Substitutions in a minibinder against a Hymenobacter DUF4468 protein

The target was a DUF4468 domain-containing protein from Hymenobacter.

Target sequence: MNKLLFALALLYTAPVAQAQAQPAKATAKSSALPVDPDTGLVAYTGVVEVPGALQAHLYTRAAAWVAEHYPAATSAVQDKETGKLIVQGTAYPRAPAGFASSVTYTLSLYVKEGKYKYDFTGFRHEAKAGDDVGLGAFENEKVGNALTRDVLQKPWNGIRAETAAQVQRLIVSLAAAMNGAKDKSDF

Starting binder sequence: QRRRRRKLTPEEKRELERMARYIKRILDRQEAFLESGGEFTEDEEEFYQAAKDLYRELQRRLQQ

Folding the sequences together gives this model.
Amino acid sequence: MNKLLFALALLYTAPVAQAQAQPAKATAKSSALPVDPDTGLVAYTGVVEVPGALQAHLYTRAAAWVAEHYPAATSAVQDKETGKLIVQGTAYPRAPAGFASSVTYTLSLYVKEGKYKYDFTGFRHEAKAGDDVGLGAFENEKVGNALTRDVLQKPWNGIRAETAAQVQRLIVSLAAAMNGAKDKSDF
Amino acid sequence: QRRRRRKLTPEEKRELERMARYIKRILDRQEAFLESGGEFTEDEEEFYQAAKDLYRELQRRLQQ
Repeated sequence: MNKLLFALALLYTAPVAQAQAQPAKATAKSSALPVDPDTGLVAYTGVVEVPGALQAHLYTRAAAWVAEHYPAATSAVQDKETGKLIVQGTAYPRAPAGFASSVTYTLSLYVKEGKYKYDFTGFRHEAKAGDDVGLGAFENEKVGNALTRDVLQKPWNGIRAETAAQVQRLIVSLAAAMNGAKDKSDF
Repeated sequence: QRRRRRKLTPEEKRELERMARYIKRILDRQEAFLESGGEFTEDEEEFYQAAKDLYRELQRRLQQ
């Protein structure tokens, strides 16, 4: 089902390395961000099984991963006994030149015997420098008013999409860390 | 039915001033980048031109 660009590349593109396109339907329409149905807020959440892993080992892996990826952040919660880590993160999505590109969010990690839960929430575009005003919460799909929307909407869509891509890479990176800490050091 | 714009309320004027300052700071950073020898991609150039056009329009409305 993942035959992406075969037909489209043959029609109109030179045989360049990036003649990739056309997705599965769900992927093609993913301009809307995932929303928690209970809160109505943008959220990237999941529960991941790690069979056989002890809670203490998962917590150690999660804490190491957080320290690596959020070295400047002050963790809001570090509770090994309950397996809870909460940290305030900042993403720097690529944005047009001159546009401030700082997005804040909260990462909550919960570890238990044999599994963990992650929750990225509270996405807000902030001004990076001085007295600029950010574009606000990611729940706002449209930005600006009748005068400014045509100028601001494309950068806004790009910031949201690039942030989402960075979060997905963090989710993948976290999964690798939670699975692999036990294998190579055990020698 | 006339489609002319009405005079701005004080609140509308304040919002337009805020927008104009925001766009101006973006333009100042873009122009500093160019002055330092930077080059825009096509998407960045498009945004730069749109931002300049918007700033002019905001200034025009604020002078009405």

All structures and binding outcomes here were predictions, with no laboratory measurement behind them.

The first mutant combined R25E, E44L and A50F, and its predicted affinity was lower than that of the starting design, which remained the template, the best design so far. In the binder's first helix, Arg25 had formed salt bridges with target Asp131 and Asp132. In its second helix, Glu44 had grazed target Pro96 and Ala97, and Ala50 had rested against target Val151. The mutant could not be placed reliably on the target. A glutamate facing two aspartates may have been repelled, or the phenylalanine may have been too large, but neither effect was tested alone.

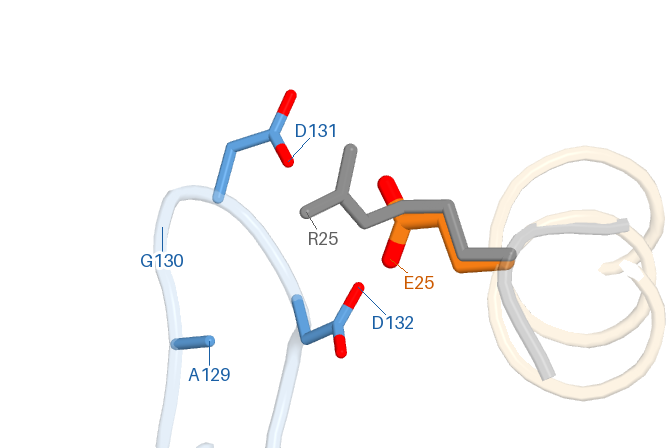
R25E near target Gly130, Asp131 and Asp132, with the mutant overlaid on the earlier pose, the old side chain in gray, the new one in orange and target residues in blue. Each close-up shows one of several predicted models, with close polar atoms joined by dashes; the discussion ignores those that don't recur across predictions.

E44K, made alone, was expected to hurt binding. It reversed the charge of a binder residue that had only brushed the target loop at Pro96 and Ala97, and no dependable binding pose emerged. So faint an original contact did not explain the loss, and the template kept Glu44.

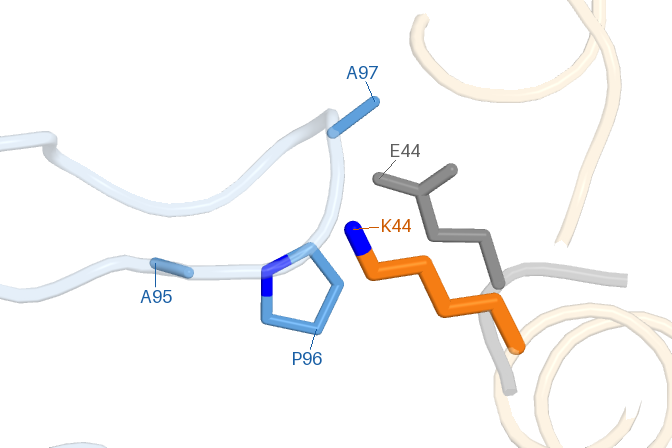
E44K beside target Ala95, Pro96 and Ala97.

Together, L16K, E44Y and F47L left predicted affinity about the same. In the binder's first helix, Lys16 gave up the leucine's marginal contact with target Leu147. In the second, Tyr44 lay against target Pro96, while Leu47 kept the phenylalanine's contacts with target Pro96, Val151 and Pro155 but no longer reached Phe99. Gains and losses may have cancelled, or each may have been small. None of the three was carried forward.

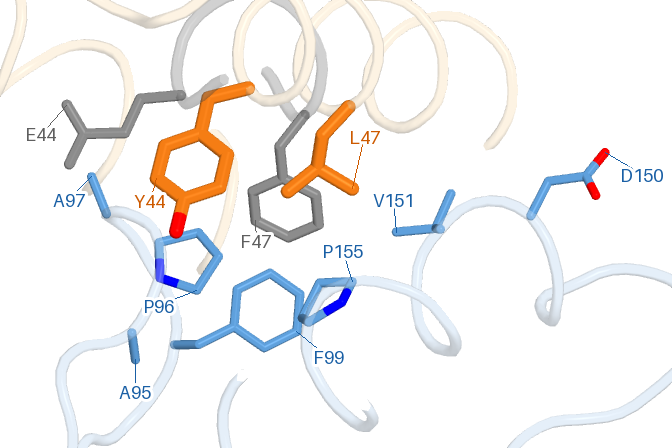
F47L and E44Y with target Pro96, Phe99, Val151 and Pro155.

With R25N, predicted affinity was higher, and this mutant became the template. Binder Asn25 replaced the arginine's salt bridges with hydrogen bonds to target Asp131 and the backbone of Gly130. Its neighbors also adjusted: binder Arg21 gained a salt bridge with target Asp132, and binder Arg29 reached target Lys128. A short, neutral amide may have fitted this acidic loop more closely while leaving nearby arginines to pair with its charges.

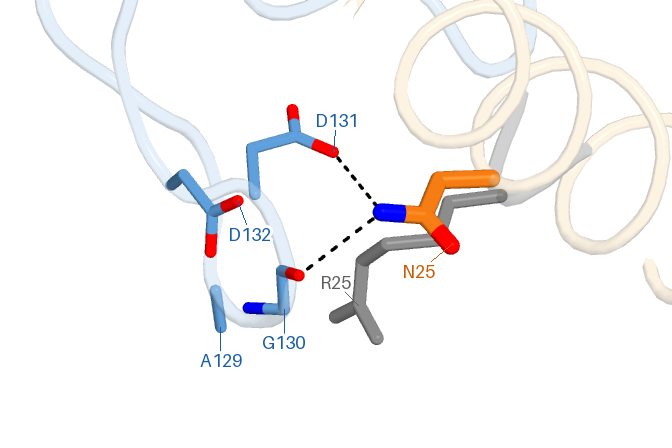
R25N next to target Ala129, Gly130, Asp131 and Asp132.

The next mutant carried E15F, I26Q and R29D, all in the first helix, and had lower predicted affinity than the new template. Binder Arg29 had hydrogen-bonded to the backbone of target Gly98 and formed a salt bridge with Asp131, whereas Asp29 merely grazed target Ala100. Binder Gln26 kept the isoleucine's contact with target Phe99 but lost Gly98, and binder Phe15 met target Gly144 in a shifted pose. Losing the arginine's interactions was a plausible cause, though the substitutions could not be judged separately.

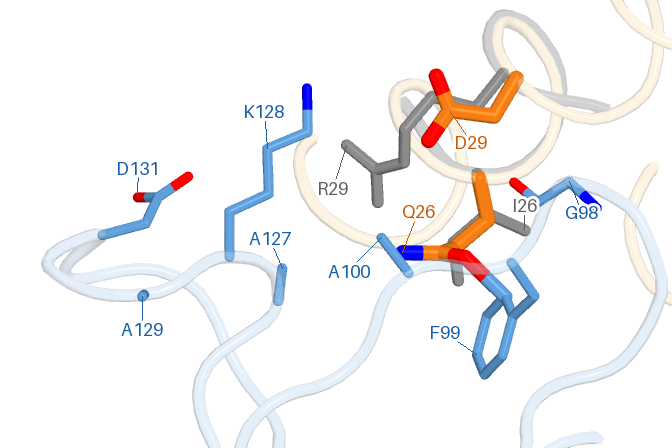
R29D and I26Q among target Gly98, Phe99, Ala100, Lys128 and Asp131.

Combining I26T, R29E and L54W was expected to hurt binding severely. In the template, Ile26 had covered target Gly98 and Phe99, Arg29 had linked two target loops through Gly98 and Asp131, and Leu54 in the second helix had sat against target Thr148 and Val151. The mutant yielded no trustworthy pose. Reduced hydrophobic contact, charge repulsion and an oversized ring were all possible causes, and the template stayed as it was.

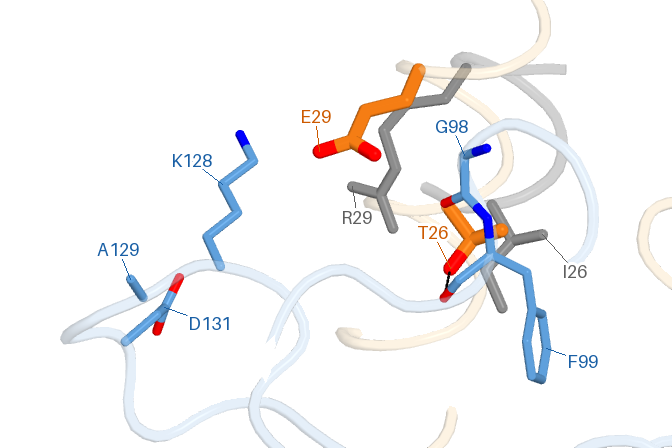
R29E and I26T with target Gly98, Phe99, Lys128 and Asp131.

Y22A, Q30S and E46W together gave higher predicted affinity, and all three entered the template. Binder Glu46 had made no lasting contact, but Trp46 lay against Val151 and Lys154 on a target helix. A broad indole ring can cover both a valine and the hydrocarbon part of a lysine, which may have helped here. In the binder's first helix, Ala22 still touched target Asp131 but lost Leu135, and Ser30 preserved a hydrogen bond to the backbone of target Ala97. This mutant alone could not show how the credit was shared.

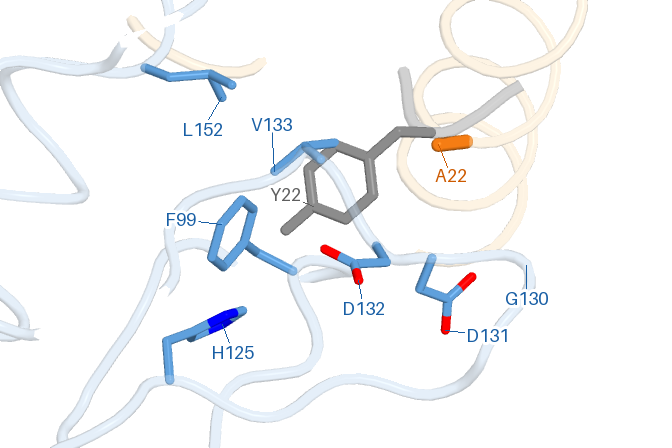
Y22A near target Phe99, Asp131, Asp132, Val133 and Leu152.

Predicted affinity was much lower after L54M, so Leu54 was retained. Binder Met54 kept the contacts with target Thr148 and Val151 and even added Leu147, while binder Trp46 lost its contact with target Val151. These small changes did not account for so large a drop. The branched leucine may have fitted better than a flexible methionine, and reaching more of the target was evidently no guarantee of improvement.

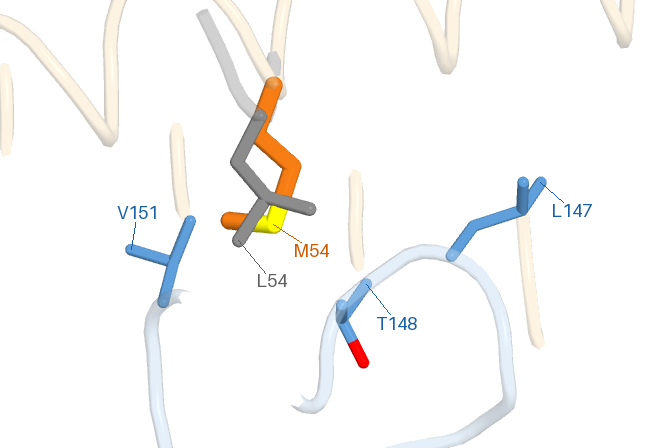
L54M beside target Leu147, Thr148 and Val151, with the old binder overlaid on the new pose.

D43E, near the start of the second helix, was expected to hurt and was not kept. Binder Asp43 had nestled against target Lys154 and formed a salt bridge with it, while Glu43 scarcely met that lysine. Binder Trp46 also lost touch with target Val151. Since the charge was unchanged, the extra methylene group probably put the carboxylate in a poorer position for pairing.

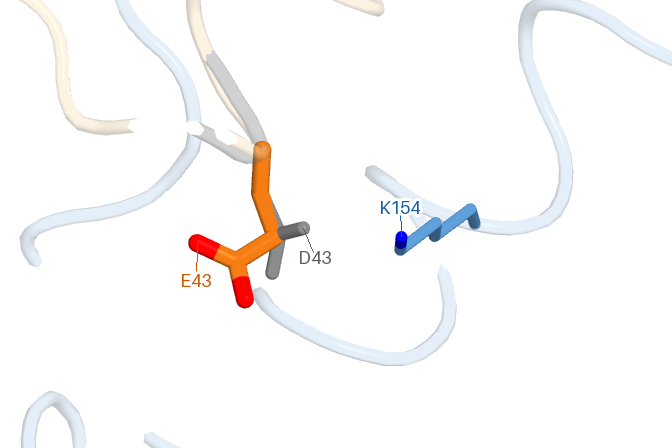
D43E and target Lys154, with the old binder overlaid on the new pose.

F40V, in the loop between the binder's helices, made little difference to predicted affinity. Phe40 had leaned on target Ala97, whereas Val40 only skimmed target Arg94, and binder Asn25 regained a hydrogen bond to target Asp131. The ring's contact thus appeared dispensable, or was offset elsewhere. With no clear gain, the template kept Phe40.

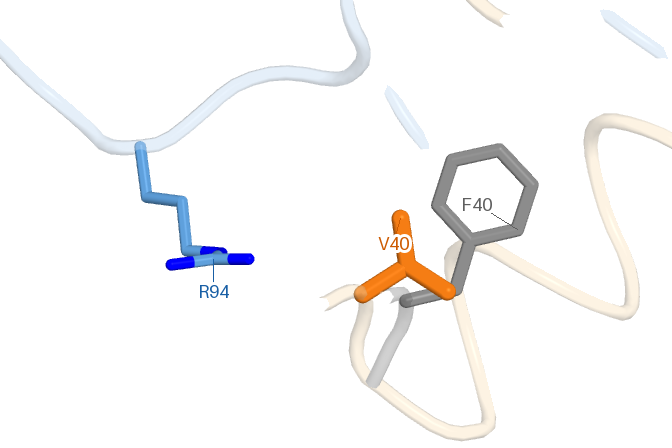
F40V and target Arg94, with the old binder overlaid on the new pose.

The single substitution R29L lowered predicted affinity. Binder Leu29 touched target Ala97 but could supply neither the arginine's hydrogen bond to the backbone of target Gly98 nor its salt bridge with Asp131. Binder Phe33, Phe40 and Glu44 also lost their contacts along target Pro96 and Ala97. In line with the earlier mutants carrying acidic residues here, this suggested a need for a long, positively charged hydrogen-bond donor, and Arg29 stayed.

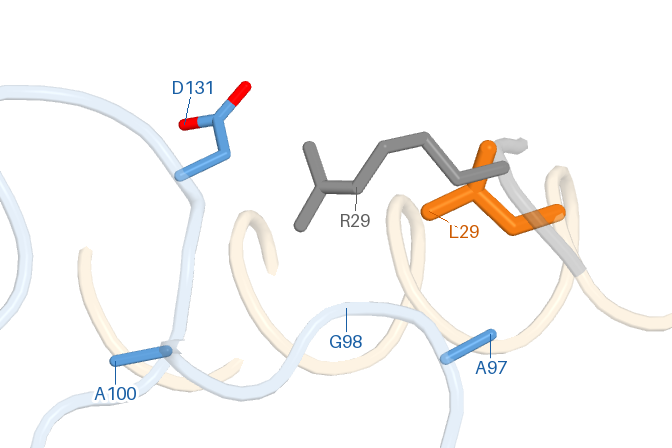
R29L among target Ala97, Gly98, Ala100 and Asp131.

For the mutant bearing M19F, I26A and L54T, predicted affinity was far lower. All three substitutions altered the binder's hydrophobic face, where Met19 had contacted target Val133 and Thr148, Ile26 had contacted target Gly98 and Phe99, and Leu54 had contacted target Thr148 and Val151. No reliable complex was obtained. Shrinking two of these side chains while enlarging the third may have spoiled the fit, and the set was discarded.

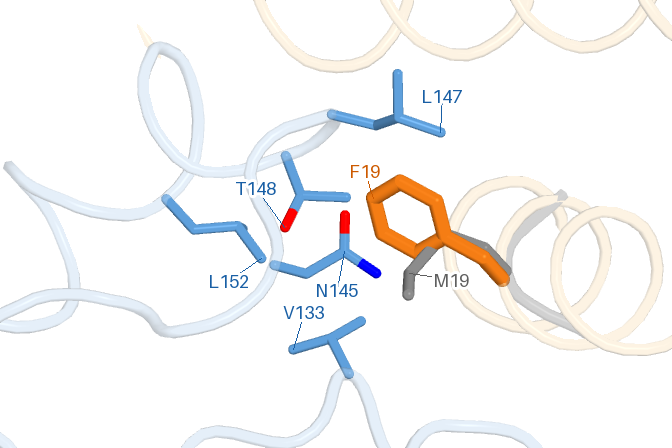
M19F near target Val133, Asn145, Thr148 and Leu152, with the mutant overlaid on the earlier pose.

W46F was expected to hurt binding. The smaller ring made no persistent contact where the tryptophan had spanned target Val151 and Lys154, and binder Ala50 also came away from that valine. Aromatic character alone therefore seemed insufficient, and the reach of the indole probably mattered. Trp46 remained in the template.

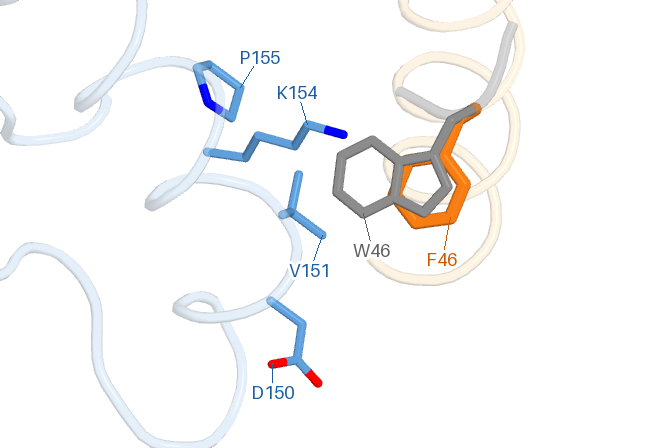
W46F beside target Asp150, Val151, Lys154 and Pro155.

E44D was expected to help, and it was carried into the template. Binder Glu44 had rested on target Pro96, whereas Asp44 hydrogen-bonded to the backbone of target Ala97. Binder Arg21 also gained close contact with target Asp131. The shorter side chain probably held its carboxylate at a suitable distance from the loop's backbone. As at neighboring position 43, side-chain length mattered even with the charge held constant.

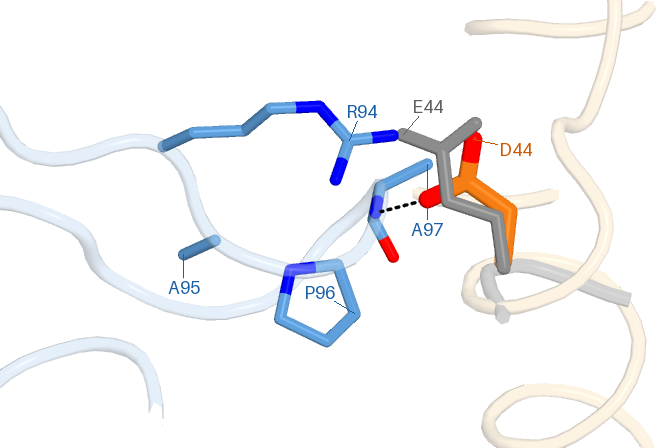
E44D next to target Arg94, Ala95, Pro96 and Ala97.

A22H, D44S and A51S, introduced together, resulted in lower predicted affinity and were dropped. Binder Ser44 kept the hydrogen bond to target Ala97, and Ser51, like the alanine, hardly reached target Val151. Binder His22 lay against target Asp131, where Ala22 had met Asp132. Around that acidic loop, binder Arg21 lost its salt bridge with target Asp131 while binder Arg29 gained one. This mixed exchange of contacts pointed to no single cause.

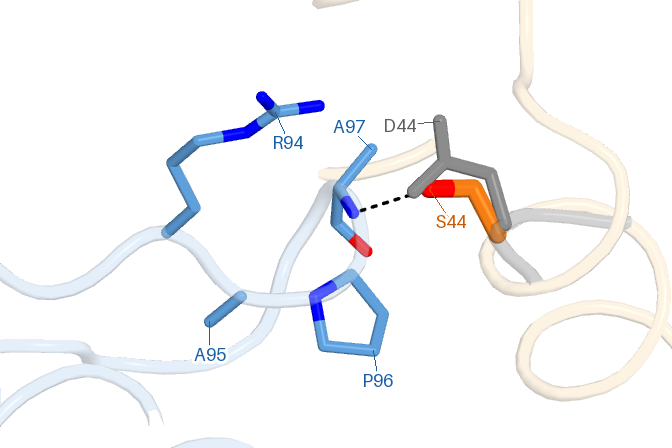
D44S with target Arg94, Ala95, Pro96 and Ala97.

S30Q restored the starting residue at this position, and predicted affinity was lower. Binder Gln30 kept the hydrogen bond to the backbone of target Ala97 and added packing there. Farther along the helix, however, binder Asn25 lost its hydrogen bond to the backbone of target Asp131, which bonded to the backbone of binder Ala22 instead. The longer side chain may have nudged the helix out of its preferred position. Ser30 was kept, now with support from a single substitution.

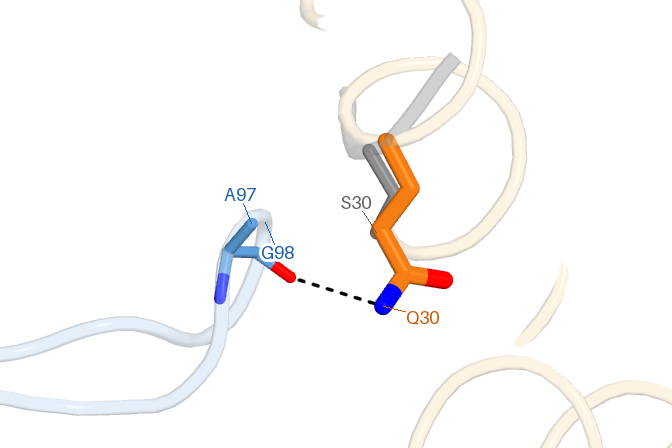
S30Q beside target Ala97 and Gly98.

Binding was expected to suffer with M19S, and the template retained its methionine. Binder Met19 had packed against target Thr148, whereas Ser19 hydrogen-bonded to target Asn145, as did binder Glu15. Target Asp131 lost interactions with binder Arg21 and Asn25, though it gained a salt bridge with binder Arg29. The new polar contacts apparently did not repay the loss of hydrophobic packing and the accompanying rearrangement.

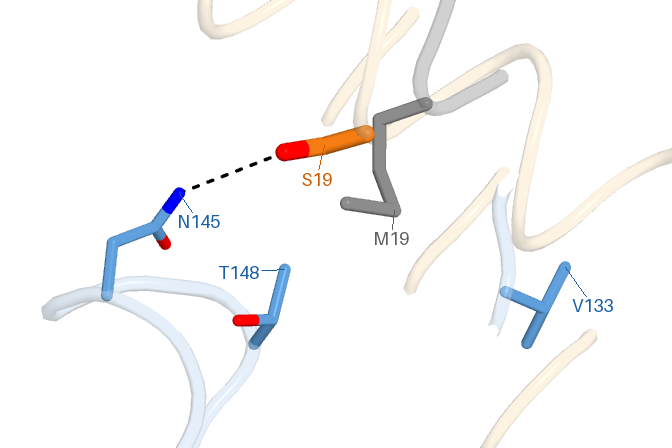
M19S near target Val133, Asn145 and Thr148.

A51Q gave a much lower predicted affinity and was not adopted. Binder Ala51 had only just reached target Val151, while Gln51 pressed against it. The salt bridge with target Asp131 again passed from binder Arg21 to Arg29. A larger polar side chain may have been costly to bury beside the valine, although the contacts alone did not explain the size of the loss.

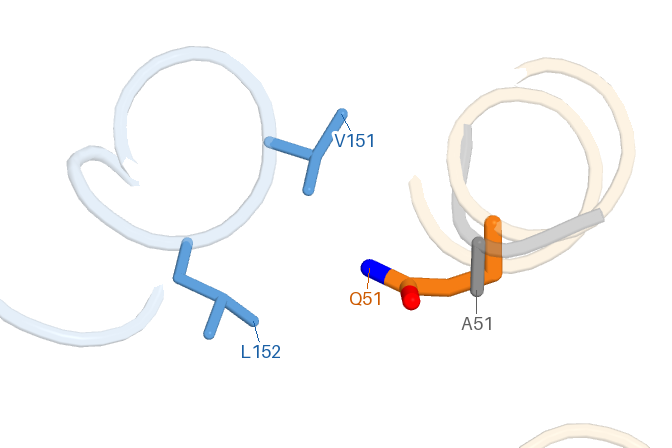
A51Q beside target Val151 and Leu152.

The best design overall was the template established by E44D, carrying Y22A, R25N, Q30S, E44D and E46W. Its predicted affinity was far higher than that of the starting design, and its interface was modelled with confidence.

Final binder sequence: QRRRRRKLTPEEKRELERMARAIKNILDRSEAFLESGGEFTEDDEWFYQAAKDLYRELQRRLQQ

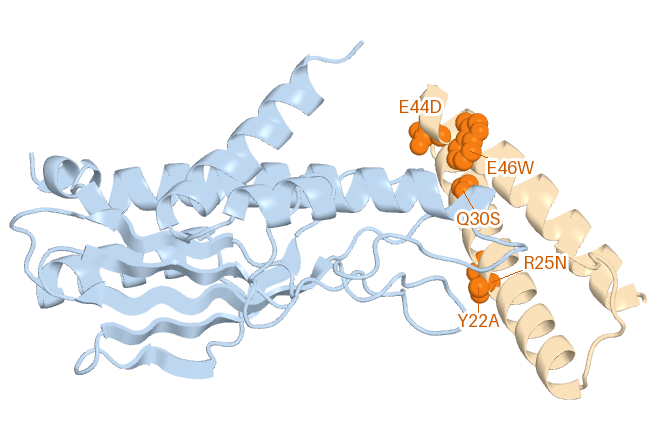
The whole final complex, with the target in pale blue, the binder in pale orange and the side chains that differ from the start as orange spheres.

Overall, the predictions favored a hydrophobic binder face fitted closely around target Phe99, Thr148 and Val151. Binder Met19, Ile26, Phe47, Ala50 and Leu54 supplied that face, and the large ring of Trp46 extended it to target Lys154. Position 51 did best with a small alanine, while loop position 40 tolerated a smaller hydrophobic residue.

Around this face, the predictions favored short polar side chains that could hydrogen-bond to the backbone of the target's loops: binder Asn25 to target Asp131, and binder Ser30 and Asp44 to target Ala97. They also favored complementary charges, with binder Asp43 facing target Lys154, and binder Arg29, accompanied by Arg21, facing target Asp131 and Asp132. The changes to avoid, by these predictions, were longer side chains at binder positions 30, 43 and 51, smaller ones at 19 and 46, lysine at 44, and replacement of Arg29 or Leu54. Acidic residues facing the target's acidic loop also looked unfavorable, although they were tried only alongside other substitutions.